# Shaping a minibinder against acyl carrier protein

A serine at the start of a helix is the landmark of this site: in acyl carrier proteins, it holds the phosphopantetheine arm that ferries acyl chains. Our target is an acyl carrier protein from Flavobacteriales, and the binder is a 79-residue minibinder. Every structure and outcome here comes from a predictive model, with no binding measured in the laboratory.

Target: MKEKIIQIMAEVFEMPINDFPVEISQDSIENWDSLRHLNLIVELEETFNKSFNPEDIAEMTSLEKIMDFLSN

Starting binder: SNFALVAQAYTLARDKGLLSEPGRSVEAYYEIEGRNFRVSVYAFPASDDRVRLRFIVEEEVNGRIVTDEFPILVKKQPQ

Folding the sequences together gives this model.
Amino acid sequence: MKEKIIQIMAEVFEMPINDFPVEISQDSIENWDSLRHLNLIVELEETFNKSFNPEDIAEMTSLEKIMDFLSN
Amino acid sequence: SNFALVAQAYTLARDKGLLSEPGRSVEAYYEIEGRNFRVSVYAFPASDDRVRLRFIVEEEVNGRIVTDEFPILVKKQPQ
């Protein structure tokens, strides 16, 4: 699951996986803007067959938080 | 942290069926941290299995309308 999420992030942020920082978050990824965020959410919903509510979407701002939302 | 507005706009479009029936639009007004926004989402067919959403975000700042817009490409939802 984690590896798949990172693969999606690499595609959305247009970054090689090796360029990701140890802690992957909105604070550590400089081009994580509203457009990239929505593209990320769309790919996560499609890949994991989920429909996130808007409160959760707004809080899915790190790899750790995304994994927490997907583990339910 | 600034994702509350786009999260509301995207889920409104999804819940109103724009991913199932492109060619429509939705509009809503949001107040986020004391700022007021008008958001319009337009849905266009993109391919057999994709819809393009165009978000238009407007805020009045010092008597002027500041506009931002961005597209996303999403998978069509069944009916």
């Amino acid at each position: 699951m984690k590896e798949k999420i990172i693969q999606i992030m690499a595609e959305v942020f247009e970054m090689p996986i090796n360029d990701f920082p140890v802690e992957i978050s909105q604070d550590s990824i400089e081009n994580w803007d509203s457009l990239r965020h929505l593209n990320l959410i769309v790919e996560l919903e499609e890949t994991f067959n989920k429909s996130f509510n808007p409160e959760d979407i707004a809080e899915m701002t790190s790899l750790e938080k995304i994994m927490d939302f997907l583990s339910n | 942290s600034n994702f509350a507005l786009v999260a509301q706009a995207y889920t409104l479009a999804r819940d109103k069926g724009l991913l199932s029936e492109p060619g429509r639009s939705v509009e809503a007004y949001y107040e986020i941290e004391g700022r007021n926004f008008r958001v319009s989402v337009y849905a266009f067919p993109a391919s057999d299995d994709r819809v393009r959403l165009r978000f238009i975000v407007e805020e009045e700042v010092n008597g002027r309308i500041v506009t931002d817009e961005f597209p996303i490409l999403v998978k069509k939802q069944p009916q």

That serine is the target's S34. Its helix continues through L35, H37, L38 and V42 to the acidic E45 and E46, with P54, I57 and A58 nearby. The binder meets this surface with its first helix and its third and fourth strands. Each variant makes one or two swaps in the parent, the best binder so far, and replaces it only by scoring above it.

## 1. R14Y/F55L

R14, on the binder's first helix, forms a salt bridge with the target's E45, rests against S51 and hydrogen-bonds to the backbone of F52. The binder's F55, on strand 3, touches the target's L38.

The variant scores far below the parent, and the model cannot place it reliably. Tyrosine lacks the charge to pair with E45 and leucine is smaller than phenylalanine, so either swap could be responsible.

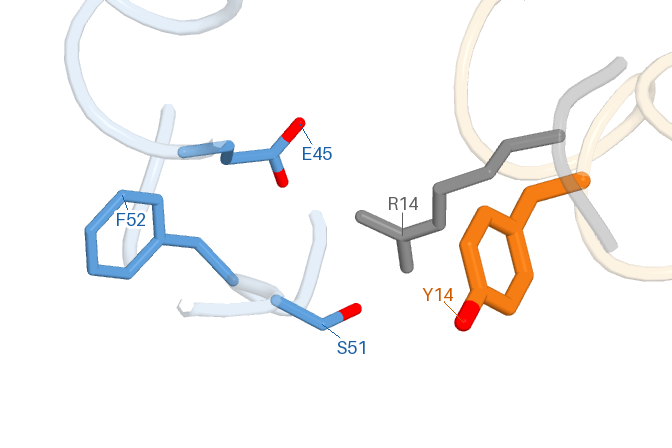
R14Y beside the target's E45, S51 and F52, with the old side chain gray, the new one orange and target residues blue. In every panel, a dashed line is a polar contact in that particular model; the text goes by what most predictions agree on, which may be fewer bonds.

## 2. T11Y

The binder's T11, also on the first helix, lies against the target's P54. With tyrosine here, the design falls far below the parent and has no dependable docked position. A large ring probably does not fit where the helix passes so close to the target.

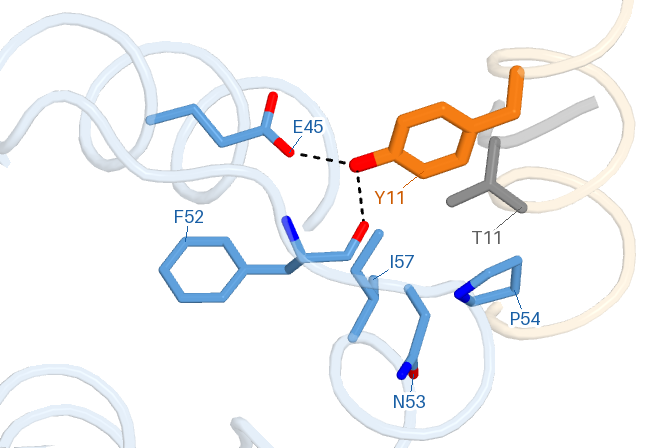
T11Y with the target's E45, F52, N53, P54 and I57.

## 3. F3Y

Near the start of the same helix, F3 nestles among the target's Q26, W32, D33, S34, H37 and T61. The swap adds only a hydroxyl.

The result scores below the parent. Y3 keeps most of those neighbors but trades packing against W32 for a hydrogen bond to its backbone. That bond may not repay the cost of taking a polar group out of water.

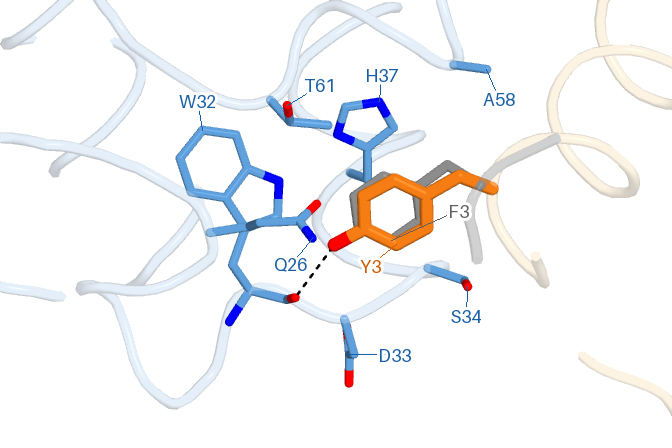
F3Y among the target's Q26, W32, D33, S34, H37, A58 and T61.

## 4. L12S

L12 belongs to the binder's first helix but has no lasting contact with the target. Serine here scores above the parent, and this variant becomes the new parent. S12 does not engage the target either, so contacts leave the gain unexplained; it may reflect how the helix settles against the rest of the binder.

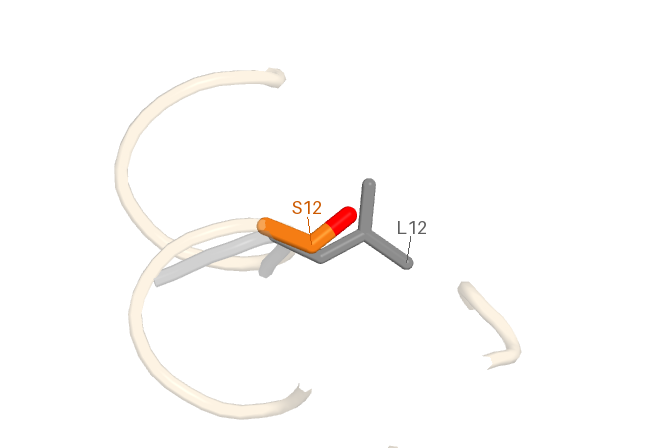
L12S, with no target residue near enough to draw.

## 5. S1T/F55L

In the current parent, the binder's terminal S1 only brushes the target's Q26 and T61, while F55 presses on the target's L38.

The pair scores below the parent. T1 grazes Q26, L55 hardly reaches L38, and the binder's Y10 loses touch with the target's I57. Thinner cover over L38 is a plausible cause, though F55L is not tested alone.

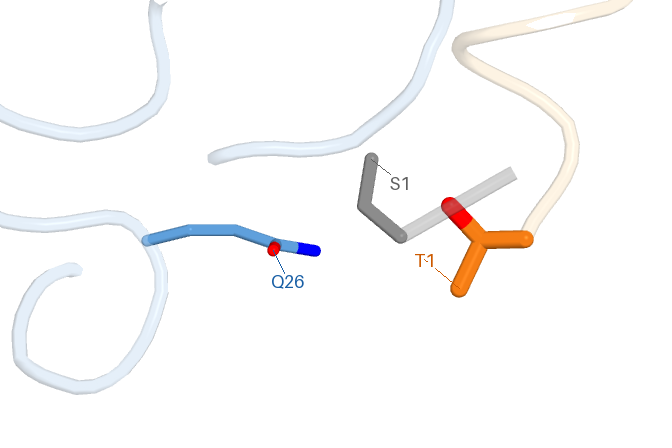
S1T near the target's Q26, with the old binder laid onto the new pose.

## 6. S40R

S40, on the binder's second strand, makes no regular contact with the target. The arginine variant scores level with the parent and is not kept. R40 finds no steady partner, which suggests that a positive charge needs to be within reach of the target's acidic groups to help.

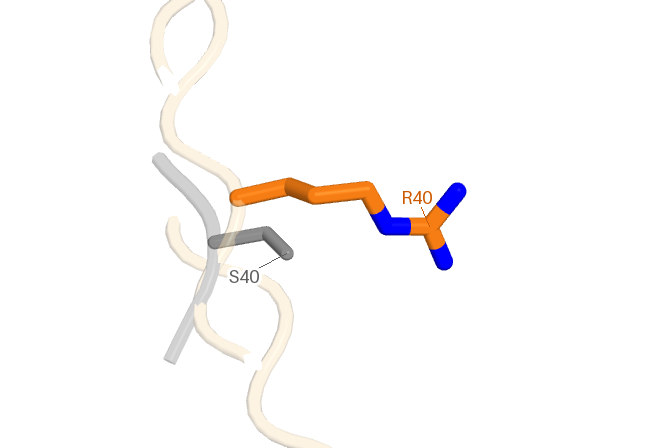
S40R, with no target residue close enough to show.

## 7. F3P/I72V

Both swaps shrink a binder side chain: F3, seated by the target's W32 and H37, and I72, which meets the target's L38 from strand 4.

Together they land far below the parent. V72 still reaches L38, but P3 merely skims S34. The binder's V6, Y10 and F70 also lose the target's S34, I57 and L35, respectively. Removing the ring at position 3 looks like the larger disturbance, although the swaps are not separated.

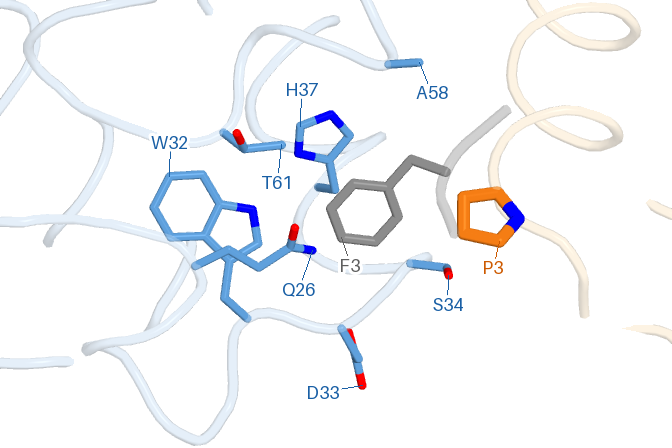
F3P with the target's Q26, W32, D33, S34, H37, A58 and T61.

## 8. Y10P

The binder's Y10 extends from the first helix across the target's L38, V42 and I57, and both touches and hydrogen-bonds to E45.

Proline scores far below the parent, leaving no trustworthy model of the complex. It removes the ring and hydroxyl and, lacking a backbone NH, probably disrupts the helix too.

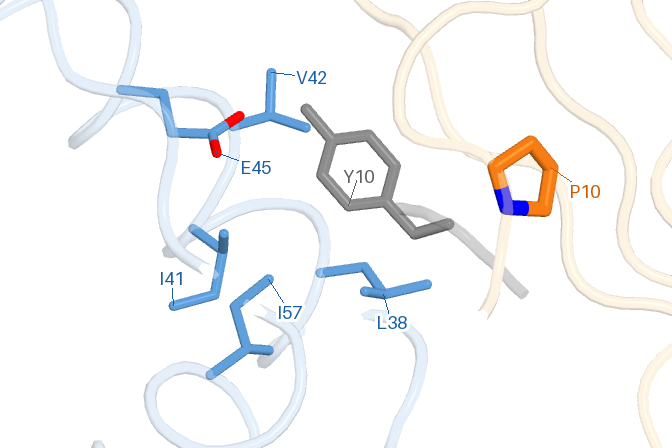
Y10P by the target's L38, I41, V42, E45 and I57, with the variant laid onto the earlier design's pose.

## 9. N2H/F70M

N2, in the binder's opening loop, has no stable partner on the target. F70, on strand 4, covers the target's S34, L35 and L38.

This combination scores far below the parent. H2 just brushes S34, and M70 holds no steady contact. The binder's I72 picks up the target's N39 and its K75 gains a salt bridge to E46, without rescuing the design. Flexible methionine may be a poor substitute for a flat ring, though N2H could contribute.

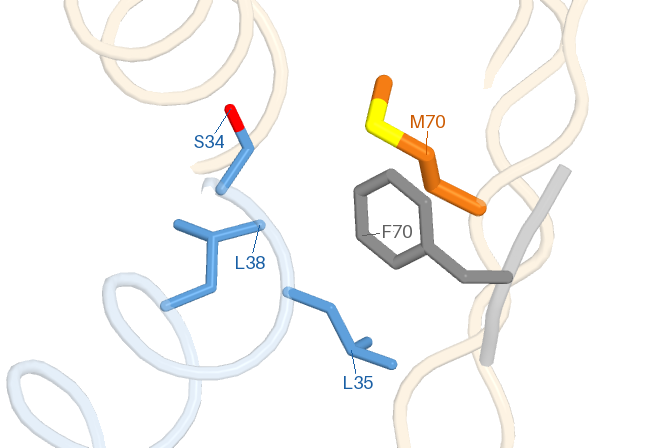
F70M beside the target's S34, L35 and L38.

## 10. I72F

Here the binder's I72, which rests on the target's L38, grows into an aromatic residue. The design drops far below the parent.

F72 itself reaches more of the target, touching L35, L38, N39 and V42. However, the binder's R50 loses its salt bridge to the target's E46, and F70 comes off L35. The bulkier ring seems to gain contacts at the expense of the surrounding fit.

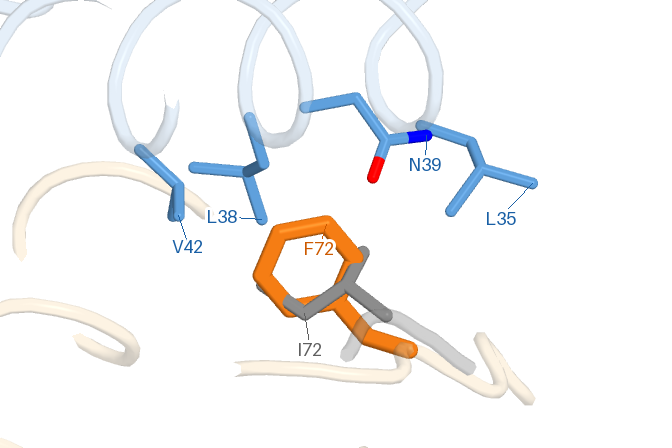
I72F against the target's L35, L38, N39 and V42.

## 11. S1H/Q8L

The binder's S1 lightly touches the target's Q26 and T61, and its Q8, on the first helix, leans on the target's P54.

The variant comes in below the parent. H1 lies against S34 and makes a backbone hydrogen bond with it, L8 stays on P54, and the binder's Y10 loses the target's I57. The new terminal contact may shift the helix slightly, but neither swap can be singled out.

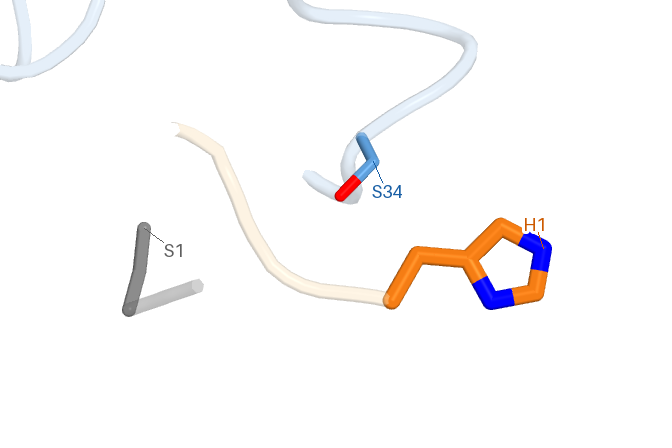
S1H at the target's S34, with the old binder laid onto the new pose.

## 12. F70T/V74E

Two nonpolar residues on the binder's fourth strand become polar: F70, over the target's S34, L35 and L38, and V74, against the target's V42.

The outcome is far below the parent. T70 retains only L35, and E74 scarcely meets V42. The strand appears to slip: the binder's P71, L73 and K75 now touch the target's L35, L38 and V42, respectively, while I72 leaves L38. Both the lost ring and a negative charge near E45 and E46 could be costly.

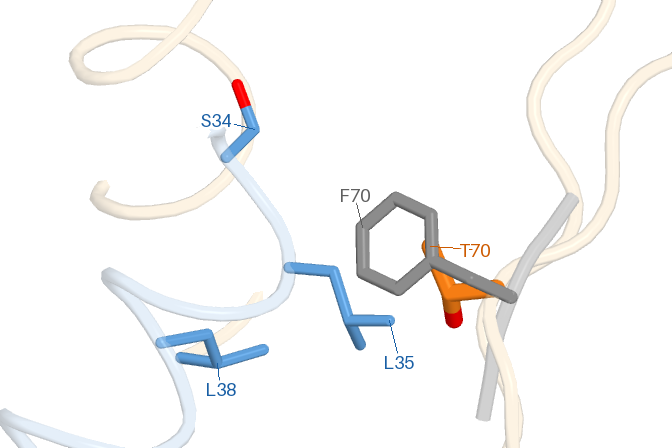
F70T with the target's S34, L35 and L38.

## 13. F3W/Y10V

This variant enlarges the binder's F3, next to the target's W32 and H37, and shortens its Y10, which spans the target's L38, V42, E45 and I57.

It scores far below the parent, with no convincing binding pose. Tryptophan may crowd its site, and valine can supply neither tyrosine's reach nor its hydrogen bond. Either might be enough.

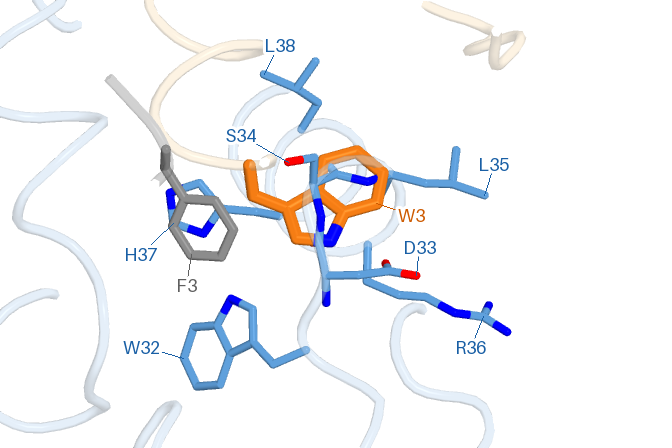
F3W by the target's W32 through L38, with the variant laid onto the earlier design's pose.

## 14. N2S/F70Y

The binder's N2, free of steady target contact, becomes serine. Its F70, on the target's S34, L35 and L38, gains a hydroxyl.

The variant scores about even with the parent, which stays in place. S2 hydrogen-bonds to the target's Q26, and Y70 keeps S34 and L35 but not L38. An aromatic ring at position 70 may be enough to preserve the fit, or the new bond may offset a small loss.

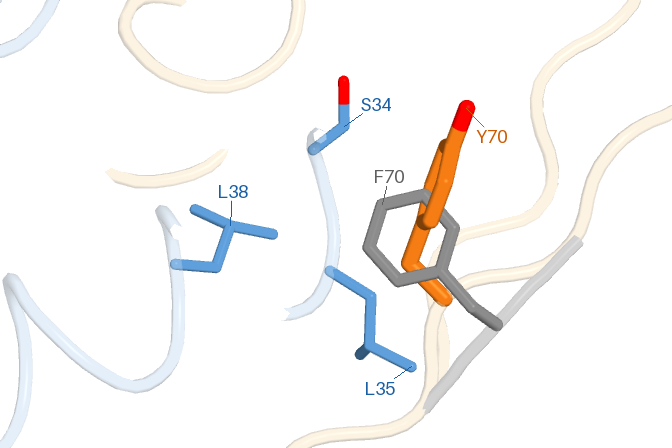
F70Y next to the target's S34, L35 and L38.

## 15. Q8M/F70V

The binder's Q8 touches the target's P54 from the helix, while F70 meets S34, L35 and L38 from the sheet.

These swaps put the design far below the parent. M8 only grazes P54, and V70 holds L35 alone. As with methionine and threonine, the missing ring at position 70 is a likely cause, though each of those variants also carries a second swap.

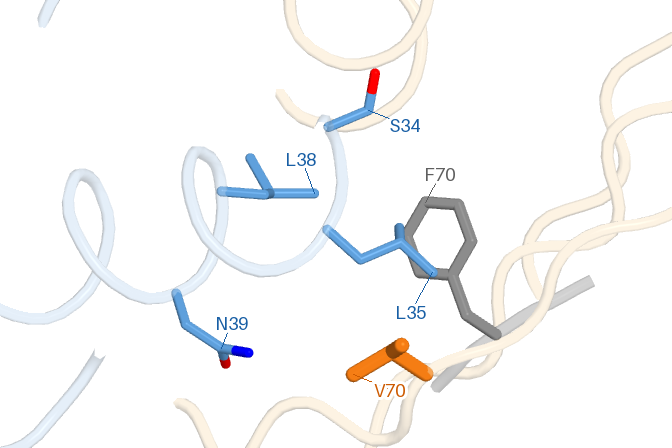
F70V near the target's S34, L35, L38 and N39.

## 16. A4I

A4, on the binder's first helix, makes glancing contact with the target's A58. Isoleucine scores on a par with the parent and is not carried forward. I4 fits against the target's P54 and A58, so there seems to be room here, but filling it brings no clear predicted benefit.

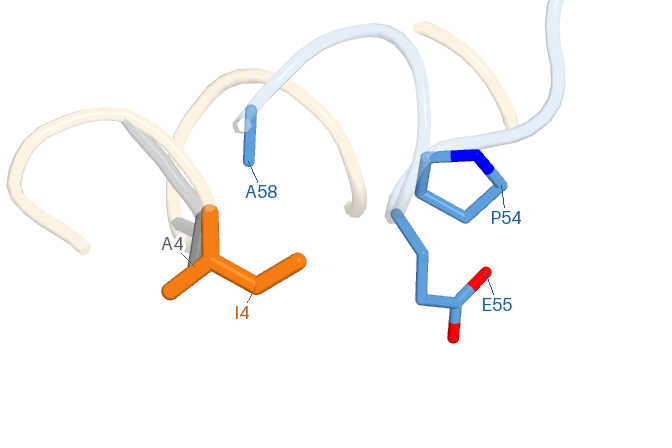
A4I with the target's P54, E55 and A58.

## 17. G23N/A28G

G23 and A28 both sit on the binder's first strand, and neither has a sustained contact with the target.

The variant scores above the parent and takes its place. N23 and G28 also stay off the target, so the interface offers no explanation. An effect on the binder's own backbone is possible, and the credit belongs to the pair.

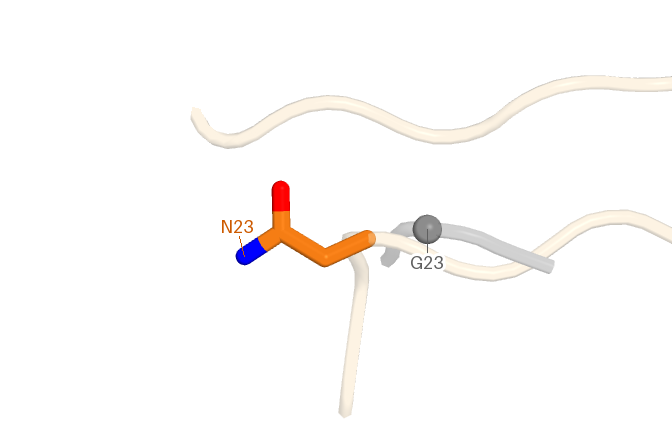
G23N, with no target residue near enough to appear.

## What the target wants

The best design carries L12S, G23N and A28G and scores far above the starting binder. Its interface is predicted with confidence and remains close to the original.

Final binder: SNFALVAQAYTSARDKGLLSEPNRSVEGYYEIEGRNFRVSVYAFPASDDRVRLRFIVEEEVNGRIVTDEFPILVKKQPQ

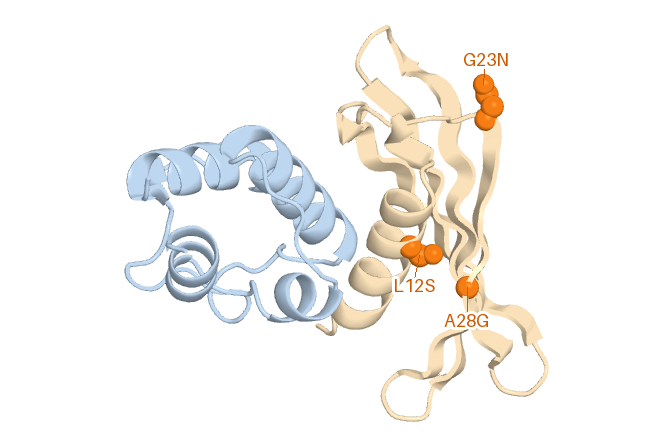
The final complex, with the target pale blue, the binder pale orange and side chains that differ from the start as orange spheres.

On the binder's first helix, the predictions favor phenylalanine at position 3, beside the target's W32, S34 and H37, and a compact residue such as threonine at 11, against P54. They also favor keeping the binder's Y10, whose ring covers nonpolar surface while it hydrogen-bonds to the target's E45, and R14, which pairs with that same glutamate.

The binder's sheet completes a nonpolar cover over the target's L35, L38 and V42. Here the modelled preference is for an aromatic ring at 70, phenylalanine at 55, and moderate branched side chains at 72 and 74, with the binder's R50 and K75 facing the target's E46. The support for positions 14, 55, 70 and 74 comes from paired swaps, and positions 50 and 75 are untested.

The predictions argue against proline at 3 or 10, bulky rings at 11 or 72, and probably an acidic residue at 74. Extra contacts alone do not raise a design's standing here: the gains come from preserving the interface and changing residues that make no steady contact with the target.